# Substitutions in an antibody Fv against an XRE family regulator

The target is a bacterial XRE family transcriptional regulator.

Target sequence: MPSKPKPLQEIVAENVRRERTSLGISQEEFAARCGYHRTYIGAIERAERNITLSTLEALAAALKLDIKELLVRHD

Starting Fv, numbered sequentially along each chain: VH: QVQLQQWGAGLLKPSETLSLTCAVYGVSISGYWWYWIRQPPGKGLEWIGEINTLGMTNYNPSLKSRVTISVDTSKNQFSLKLSSVTAADTAVYYCARQLPRTRKNRGHALDIWGQGTMVTVSS VL: DIQMTQSPSSLSASVGDRVTITCRASQSIRYMLNWYQQKPGKAPKLLIYAASTLYSGVPSRFSGSGSGTDFTLTISSLQPEDFATYYCQQSYSLLFTFGQGTKLEIK

Modelled complex:
Amino acid sequence: MPSKPKPLQEIVAENVRRERTSLGISQEEFAARCGYHRTYIGAIERAERNITLSTLEALAAALKLDIKELLVRHD
Amino acid sequence: QVQLQQWGAGLLKPSETLSLTCAVYGVSISGYWWYWIRQPPGKGLEWIGEINTLGMTNYNPSLKSRVTISVDTSKNQFSLKLSSVTAADTAVYYCARQLPRTRKNRGHALDIWGQGTMVTVSS
Amino acid sequence: DIQMTQSPSSLSASVGDRVTITCRASQSIRYMLNWYQQKPGKAPKLLIYAASTLYSGVPSRFSGSGSGTDFTLTISSLQPEDFATYYCQQSYSLLFTFGQGTKLEIK
């Protein structure tokens, strides 16, 4: 089956979910760390939001992660 | 090249507020997490708390009611206040930087430390 | 809280000896364990992070292993500058905790 390159919005969503679950924290706990509502985190992880650079920065900070790692393609 | 220099009063009376400052050289304070850790004489290390320049903080629950960590981006500095001190707060206090996680550096490690400040609370 | 227990609390050894220090977590921390060296009057220095990754500039005689709850720091051939106190630290939870330390003394 041929695959198309994933849009960046999906790449970020997958990376956020992967890094959050690797730390063993819930969407609710992660949202609290970022200062966001849980439903917003859920929407981000489902690739339903085109986030701002400020949001990307907050997500990386809450994950204690170099921000570039949220943009890395793994497909 | 990254260095942390710390200062503050080293002798306090009970009930006073401990106040320490850590200056960051060689790198911008933005983009990193910054830590305070303490070590009572002859004892192990205890995490106090952390801060970044986005206003995120986390504190050790045992100290949370008495701790404030602040950042001053314009001075490239961050600080610790610990209120209502007692003799149990006597320790060497360290500031430190967290190494951000990357593909090559997967741990949350404290790679750069300040020189330490001995704080004694008189009895 | 995740409790970190080091063993032994202190150890005497000679230059050239192989030394093993252990660290046990009260619950799984996966690979999220760091090792630090501290000499008297000095700040701790990072040796190993992520259980087994050697920090830049640290001699190759230091190695780390383990995952889950049981971790080991090994010094393959002690040098005079290795006499210090060693701490493990977990970074799995938001609340960082340290082991109580292992003091390595000259025999």
């Amino acid at each position: 089956m041929p695959s198309k390159p994933k849009p960046l919005q999906e790449i970020v969503a997958e990376n956020v979910r992967r890094e959050r679950t690797s730390l063993g924290i819930s969407q609710e706990e992660f949202a609290a760390r970022c200062g966001y509502h849980r439903t917003y985190i859920g929407a981000i992880e489902r690739a339903e939001r085109n986030i701002t650079l400020s949001t990307l920065e907050a997500l990386a900070a809450a994950l204690k992660l170099d921000i570039k790692e949220l943009l890395v393609r793994h497909d | 090249q990254v260095q942390l220099q710390q200062w503050g009063a080293g002798l306090l009376k009970p009930s006073e507020t401990l106040s320490l400052t850590c200056a960051v050289y060689g790198v911008s304070i933005s983009g990193y997490w910054w830590y305070w850790i303490r070590q009572p004489p002859g004892k192990g290390l205890e995490w106090i708390g952390e801060i970044n320049t986005l206003g995120m903080t986390n504190y050790n629950p045992s100290l949370k009611s008495r701790v404030t960590i602040s950042v001053d981006t314009s001075k490239n500095q961050f600080s610790l206040k610990l209120s209502s001190v007692t003799a149990a707060d006597t320790a060497v206090y360290y500031c430190a930087r967290q190494l951000p996680r990357t593909r090559k550096n997967r741990g949350h490690a404290l790679d750069i430390w300040g020189q330490g400040t001995m704080v004694t609370v008189s009895s | 809280d995740i409790q970190m227990t080091q063993s032994p609390s202190s150890l005497s050894a000679s230059v050239g000896d192989r030394v093993t220090i252990t660290c046990r977590a009260s619950q799984s921390i996966r690979y999220m364990l760091n090792w630090y060296q501290q000499k008297p009057g000095k700040a701790p220095k990072l040796l190993i992070y992520a259980a087994s990754t050697l920090y830049s500039g640290v001699p190759s005689r230091f190695s780390g292993s383990g995952s889950g709850t049981d971790f080991t720091l090994t010094i393959s051939s002690l040098q005079p500058e290795d006499f210090a106190t060693y701490y493990c630290q977990q970074s799995y939870s938001l609340l960082f905790t340290f082991g109580q330390g292992t003091k390595l003394e000259i025999k």

Every structure and every statement about binding here comes from prediction rather than measurement.

## Heavy R101Y/T102G

Heavy R101Y/T102G is expected to reduce affinity relative to the starting design, which remains the incumbent. Heavy Arg101 forms a salt bridge with target Glu19 and hydrogen bonds with the backbone of Leu63, Lys64 and Asp66. Tyrosine hydrogen-bonds to Glu19 but loses the charge pairing and backbone bonds, while heavy Gly102 gives up most of threonine's contact with target Glu69. Either loss could matter.

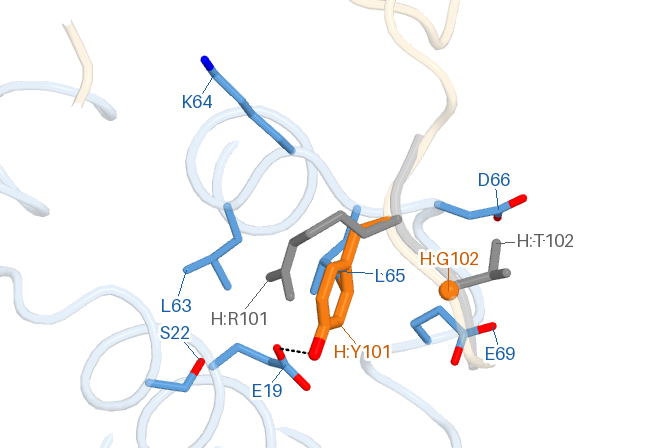
Heavy R101Y/T102G near target Glu19 and Glu69, with old side chains gray, new ones orange and target residues blue. These views use one predicted model apiece and draw its polar contacts as dashes; the text counts only contacts that most of the models share.

## Heavy N52S and light L94V

Heavy N52S with light L94V comes out behind in the prediction. Serine loses heavy Asn52's glancing contact with target Ala61, and valine, shorter than light Leu94, scarcely reaches target Arg33. New bonds elsewhere, to target Glu19 and Lys64, apparently do not compensate.

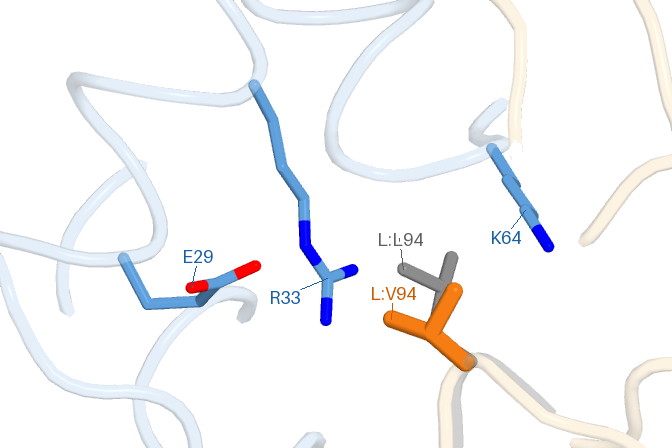
Light L94V with target Glu29, Arg33 and Lys64.

## Heavy R101K/R103E

Predicted binding is greatly reduced by heavy R101K/R103E, and no reliable complex emerges. Lysine keeps the charge of heavy Arg101 but lacks its branched guanidinium group, which may be needed to engage target Glu19 and Leu63 together. Glutamate also reverses the charge of heavy Arg103, which rests against target His74, so the cause is unresolved.

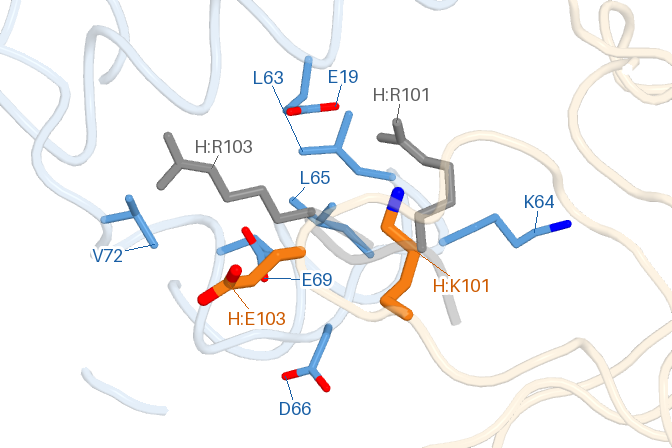
Heavy R101K/R103E laid onto the incumbent's pose, near target Glu19, Leu63 and Glu69.

## Heavy L54D and light Y92Q

Combining heavy L54D and light Y92Q is predicted to be severely damaging. In the incumbent, heavy Leu54 lies against target Glu57, and light Tyr92 grazes target Leu23 and Gly24. The variant cannot be placed with confidence, so repulsion between the new aspartate and Glu57 is only a plausible explanation.

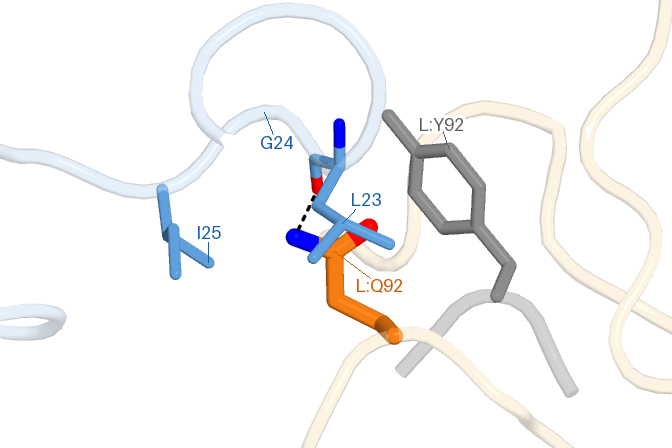
Light Y92Q beside target Leu23, Gly24 and Ile25.

## Heavy T102V/R103Y

Heavy T102V/R103Y falls far behind in the prediction. The original threonine and arginine contact target Glu69 and His74, respectively. Removing a hydroxyl and a positive charge near an acidic residue may be costly, but there is no dependable pose to confirm this.

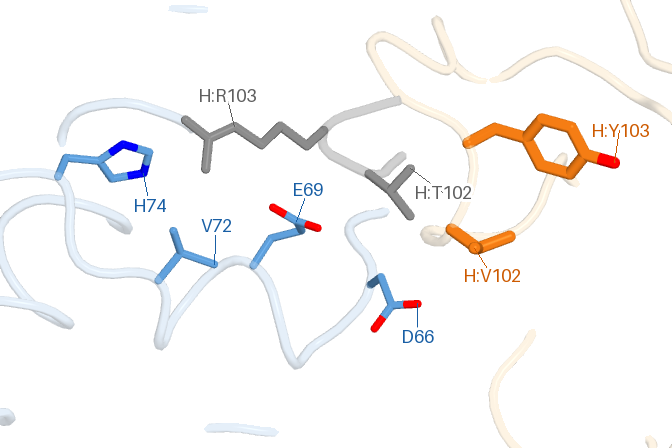
Heavy T102V/R103Y superimposed on the incumbent's pose, near target Asp66, Glu69 and His74.

## Heavy L54F and light L94T

With heavy L54F and light L94T, predicted binding is reduced. Phenylalanine extends leucine's contact with target Glu57 to Ala58 and Ala61. However, light Thr94 only brushes target Arg33, and light Met32 loses target Leu23, suggesting that the light chain's losses outweigh any gain from the larger ring.

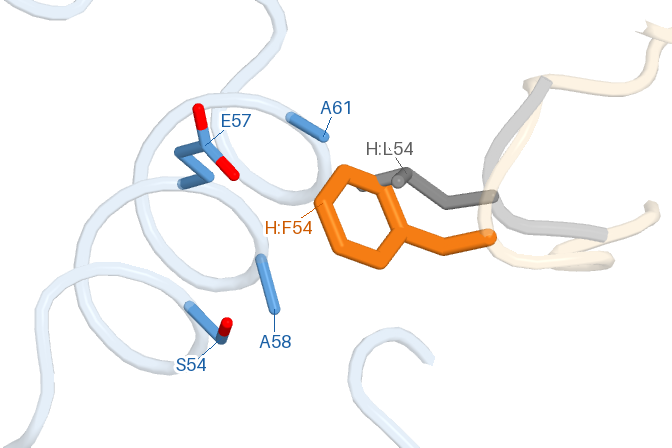
Heavy L54F beside target Glu57, Ala58 and Ala61.

## Heavy R101F/H108D

Lower affinity is expected from heavy R101F/H108D. Heavy Asp108 adds a salt bridge to target Lys64, which histidine simply leans against. Heavy Phe101 touches target Leu65, Asp66 and Glu69 but loses arginine's polar bonds. Although heavy Arg106 takes over the pairing with target Glu19, the missing backbone bonds may be decisive.

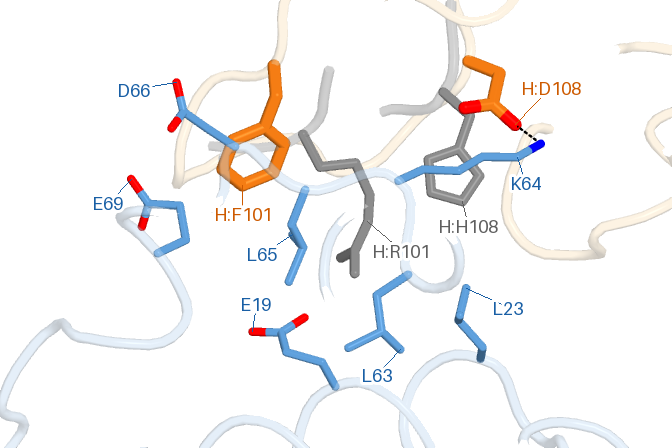
Heavy R101F/H108D with target Glu19, Lys64, Leu65 and Asp66.

## Light S93R/F96Y

Light S93R/F96Y comes out ahead in the prediction and becomes the incumbent. Neither original residue holds a steady contact. Light Arg93 now hydrogen-bonds to the backbone of target Leu23 and Gly24, and light Tyr96 reaches target Lys64. Together these gains seem to outweigh placing a positive charge near target Arg33 and losing light Leu94's contact with that residue.

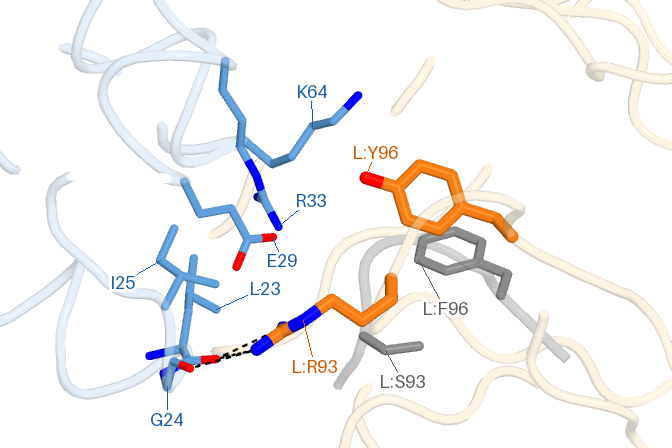
Light S93R/F96Y with target Leu23, Gly24, Arg33 and Lys64.

## Heavy H108N and light Y92R

Adding heavy H108N and light Y92R is expected to enhance affinity, and both are carried forward. Heavy Asn108 replaces histidine's packing against target Lys64 with a hydrogen bond to its backbone. Where tyrosine only skims target Leu23, light Arg92 lies against it and bonds to the backbone of Ser22 and Leu23. Carbonyls exposed at a helix end suit arginine, although this step cannot separate the two contributions.

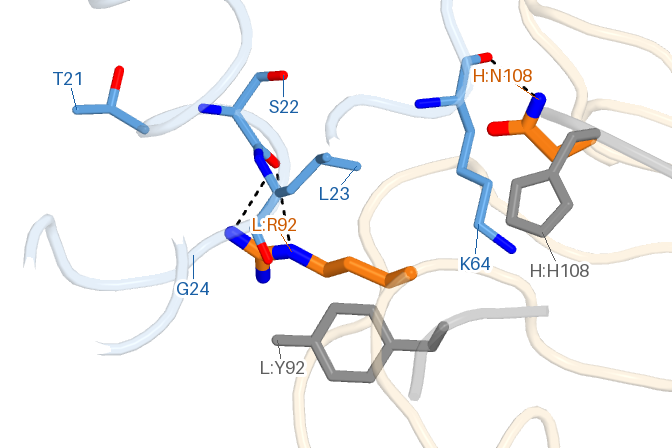
Light Y92R and heavy H108N with target Ser22, Leu23 and Lys64.

## Heavy R101D and light Y96G

Heavy R101D with light Y96G sharply reduces predicted binding. Aspartate loses heavy Arg101's salt bridge and backbone bonds, and its charge may be repelled by target Glu19 and Asp66. Glycine removes light Tyr96's contact with target Lys64. Heavy Pro100 and Thr102 also lose contacts, suggesting that this stretch of CDR-H3 loosens.

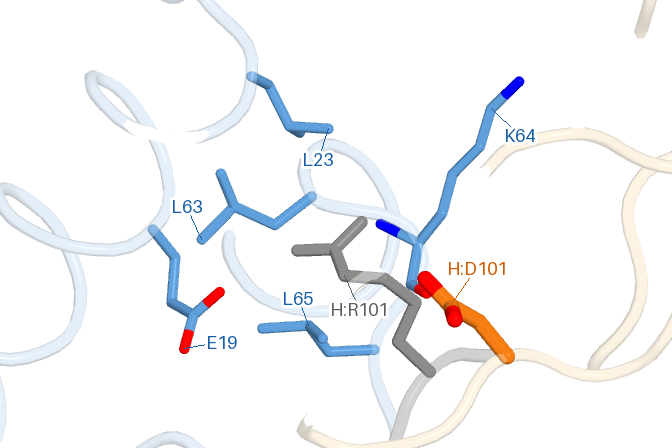
Heavy R101D near target Glu19, Leu63, Lys64 and Leu65.

## Light T53S/Y55Q

Light T53S/Y55Q is predicted to be advantageous and joins the incumbent. Neither CDR-L2 position steadily touches the target, before or after substitution. Heavy Arg101 regains a contact with target Leu23 that was lost on adding heavy H108N and light Y92R, but the contacts do not otherwise explain the gain.

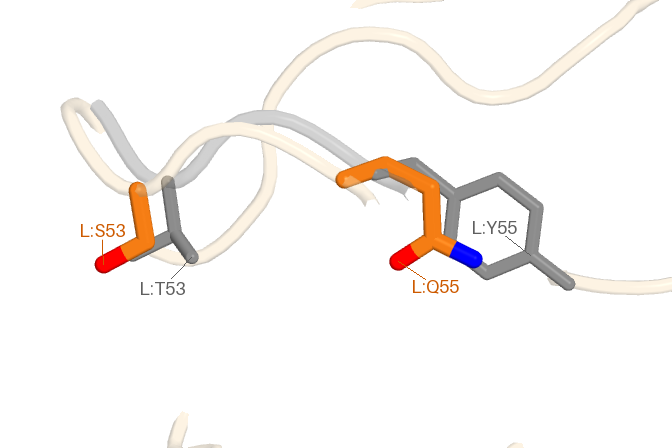
Light T53S/Y55Q, with no target residue close enough to be drawn.

## Light R30L/M32F

Predicted binding is essentially unchanged by light R30L/M32F, so the incumbent stays. Leucine trades light Arg30's hydrogen bond to the backbone of target Ser22 for simple packing. Phenylalanine meets target Leu23 as light Met32 does, suggesting that either hydrophobic side chain serves.

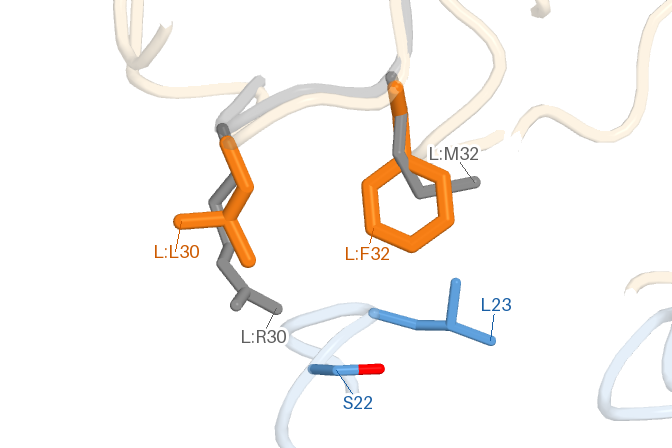
Light R30L/M32F beside target Ser22 and Leu23.

## Light R30G/L94T

Light R30G/L94T comes out about level in the prediction and is not adopted. Light Arg30's bond to target Ser22 disappears, as does light Leu94's now faint contact with target Arg33. Both appear dispensable in this incumbent.

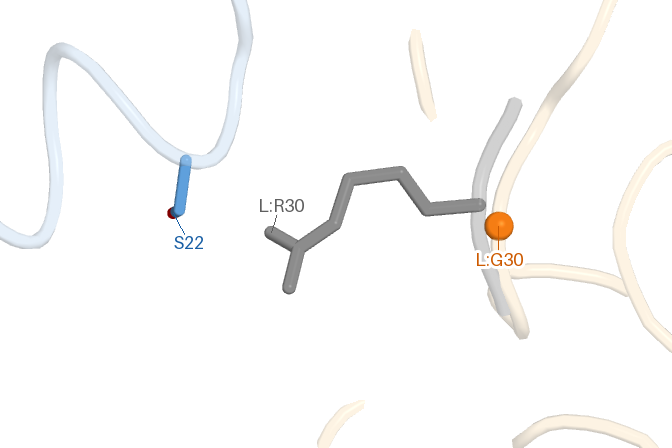
Light R30G near target Ser22.

## Heavy L54N/T102N

Heavy L54N/T102N is predicted to be damaging. Heavy Asn54 retains little of leucine's contact with target Glu57, while heavy Asn102 touches target Glu69 instead of Asp66. Heavy Arg103 also loses a backbone hydrogen bond with Glu69. Poorer packing or a disturbed loop could be responsible.

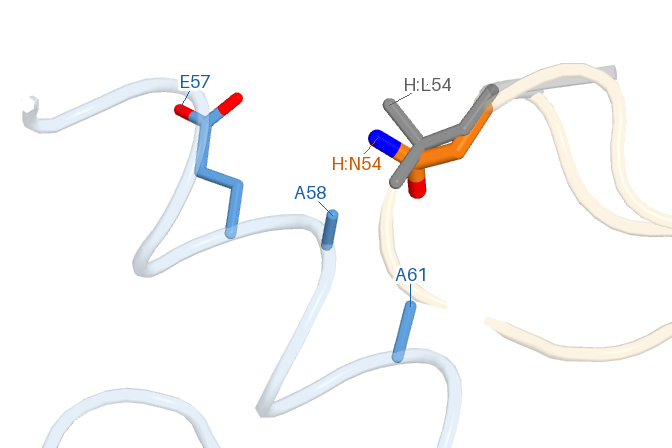
Heavy L54N beside target Glu57, Ala58 and Ala61.

## Heavy Y35A and light R92Q

The pairing of heavy Y35A and light R92Q is predicted to be tolerated, without displacing the incumbent. Alanine removes heavy Tyr35's hydrogen bond to target Lys64. Light Gln92 keeps arginine's bond to the backbone of target Ser22 but loses Leu23. Contacts shift elsewhere too, without clearly explaining why these losses cost so little.

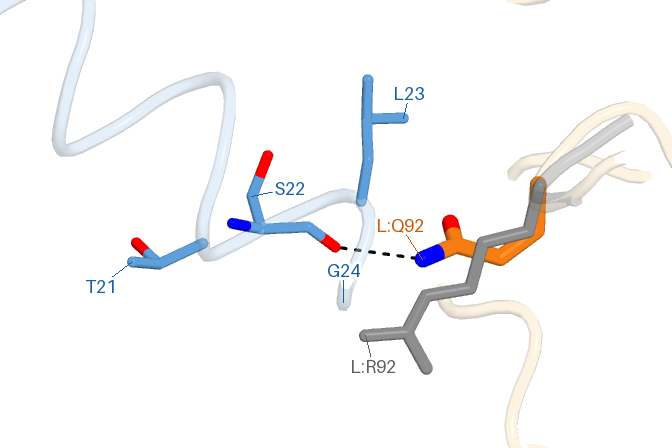
Light R92Q beside target Ser22, Leu23 and Gly24.

## Heavy Y35R and light R30D

Heavy Y35R with light R30D leaves predicted binding about the same, and neither is kept. Heavy Arg35 replaces a hydrogen bond to target Lys64 with a nearby like charge, and light Asp30 loses the bond to target Ser22. The lysine's other partners, including heavy Glu50, may cushion the change.

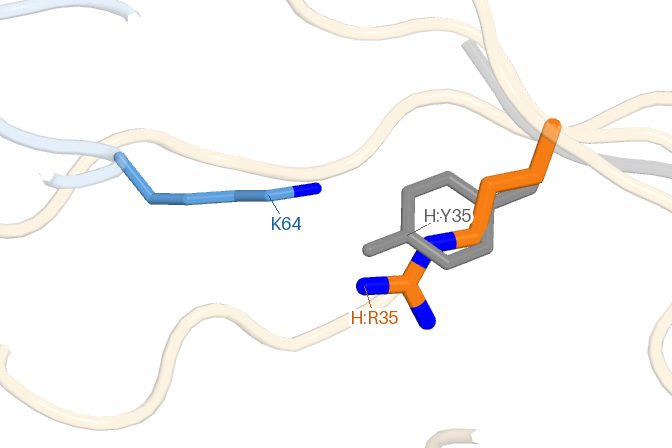
Heavy Y35R near target Lys64.

## The resulting design

The best design carries heavy H108N and light T53S/Y55Q/Y92R/S93R/F96Y. Its interface is confidently modelled, and its predicted binding is greatly improved over the start.

Final sequence: VH: QVQLQQWGAGLLKPSETLSLTCAVYGVSISGYWWYWIRQPPGKGLEWIGEINTLGMTNYNPSLKSRVTISVDTSKNQFSLKLSSVTAADTAVYYCARQLPRTRKNRGNALDIWGQGTMVTVSS VL: DIQMTQSPSSLSASVGDRVTITCRASQSIRYMLNWYQQKPGKAPKLLIYAASSLQSGVPSRFSGSGSGTDFTLTISSLQPEDFATYYCQQSRRLLYTFGQGTKLEIK

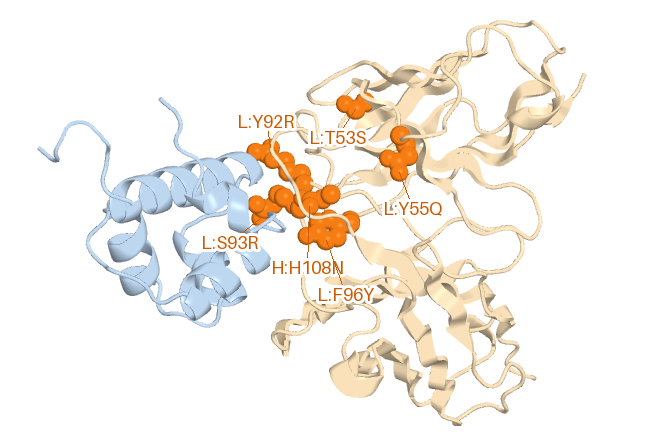
The final complex, with the target pale blue, the binder pale orange and the substituted side chains as orange spheres.

## What the target asks of a binder

The predictions favor a binder that surrounds target Lys64, with an acid at heavy Glu50, an aromatic ring at heavy Trp33, and hydrogen-bonding partners at heavy Gln98, heavy Asn108 and light Tyr96. They also favor heavy Arg101, which links target Glu19 to the backbone around Lys64. Every variant replacing it falls behind, although each carries a second substitution.

Along the target backbone from Ser22 to Gly24, the preference is for long hydrogen-bond donors: arginine or glutamine at light position 92, and light Arg93, which also pairs with target Glu29 in the final model. Light positions 30 and 32 and heavy position 35 appear permissive, while light Ser53 and Gln55 are favored as a pair without direct contact.

On the evidence of paired substitutions, the predictions favor retaining heavy Leu54, Thr102 and Arg103. They argue most strongly against acidic side chains at heavy positions 54, 101 and 103, which lie near the target's own carboxylates.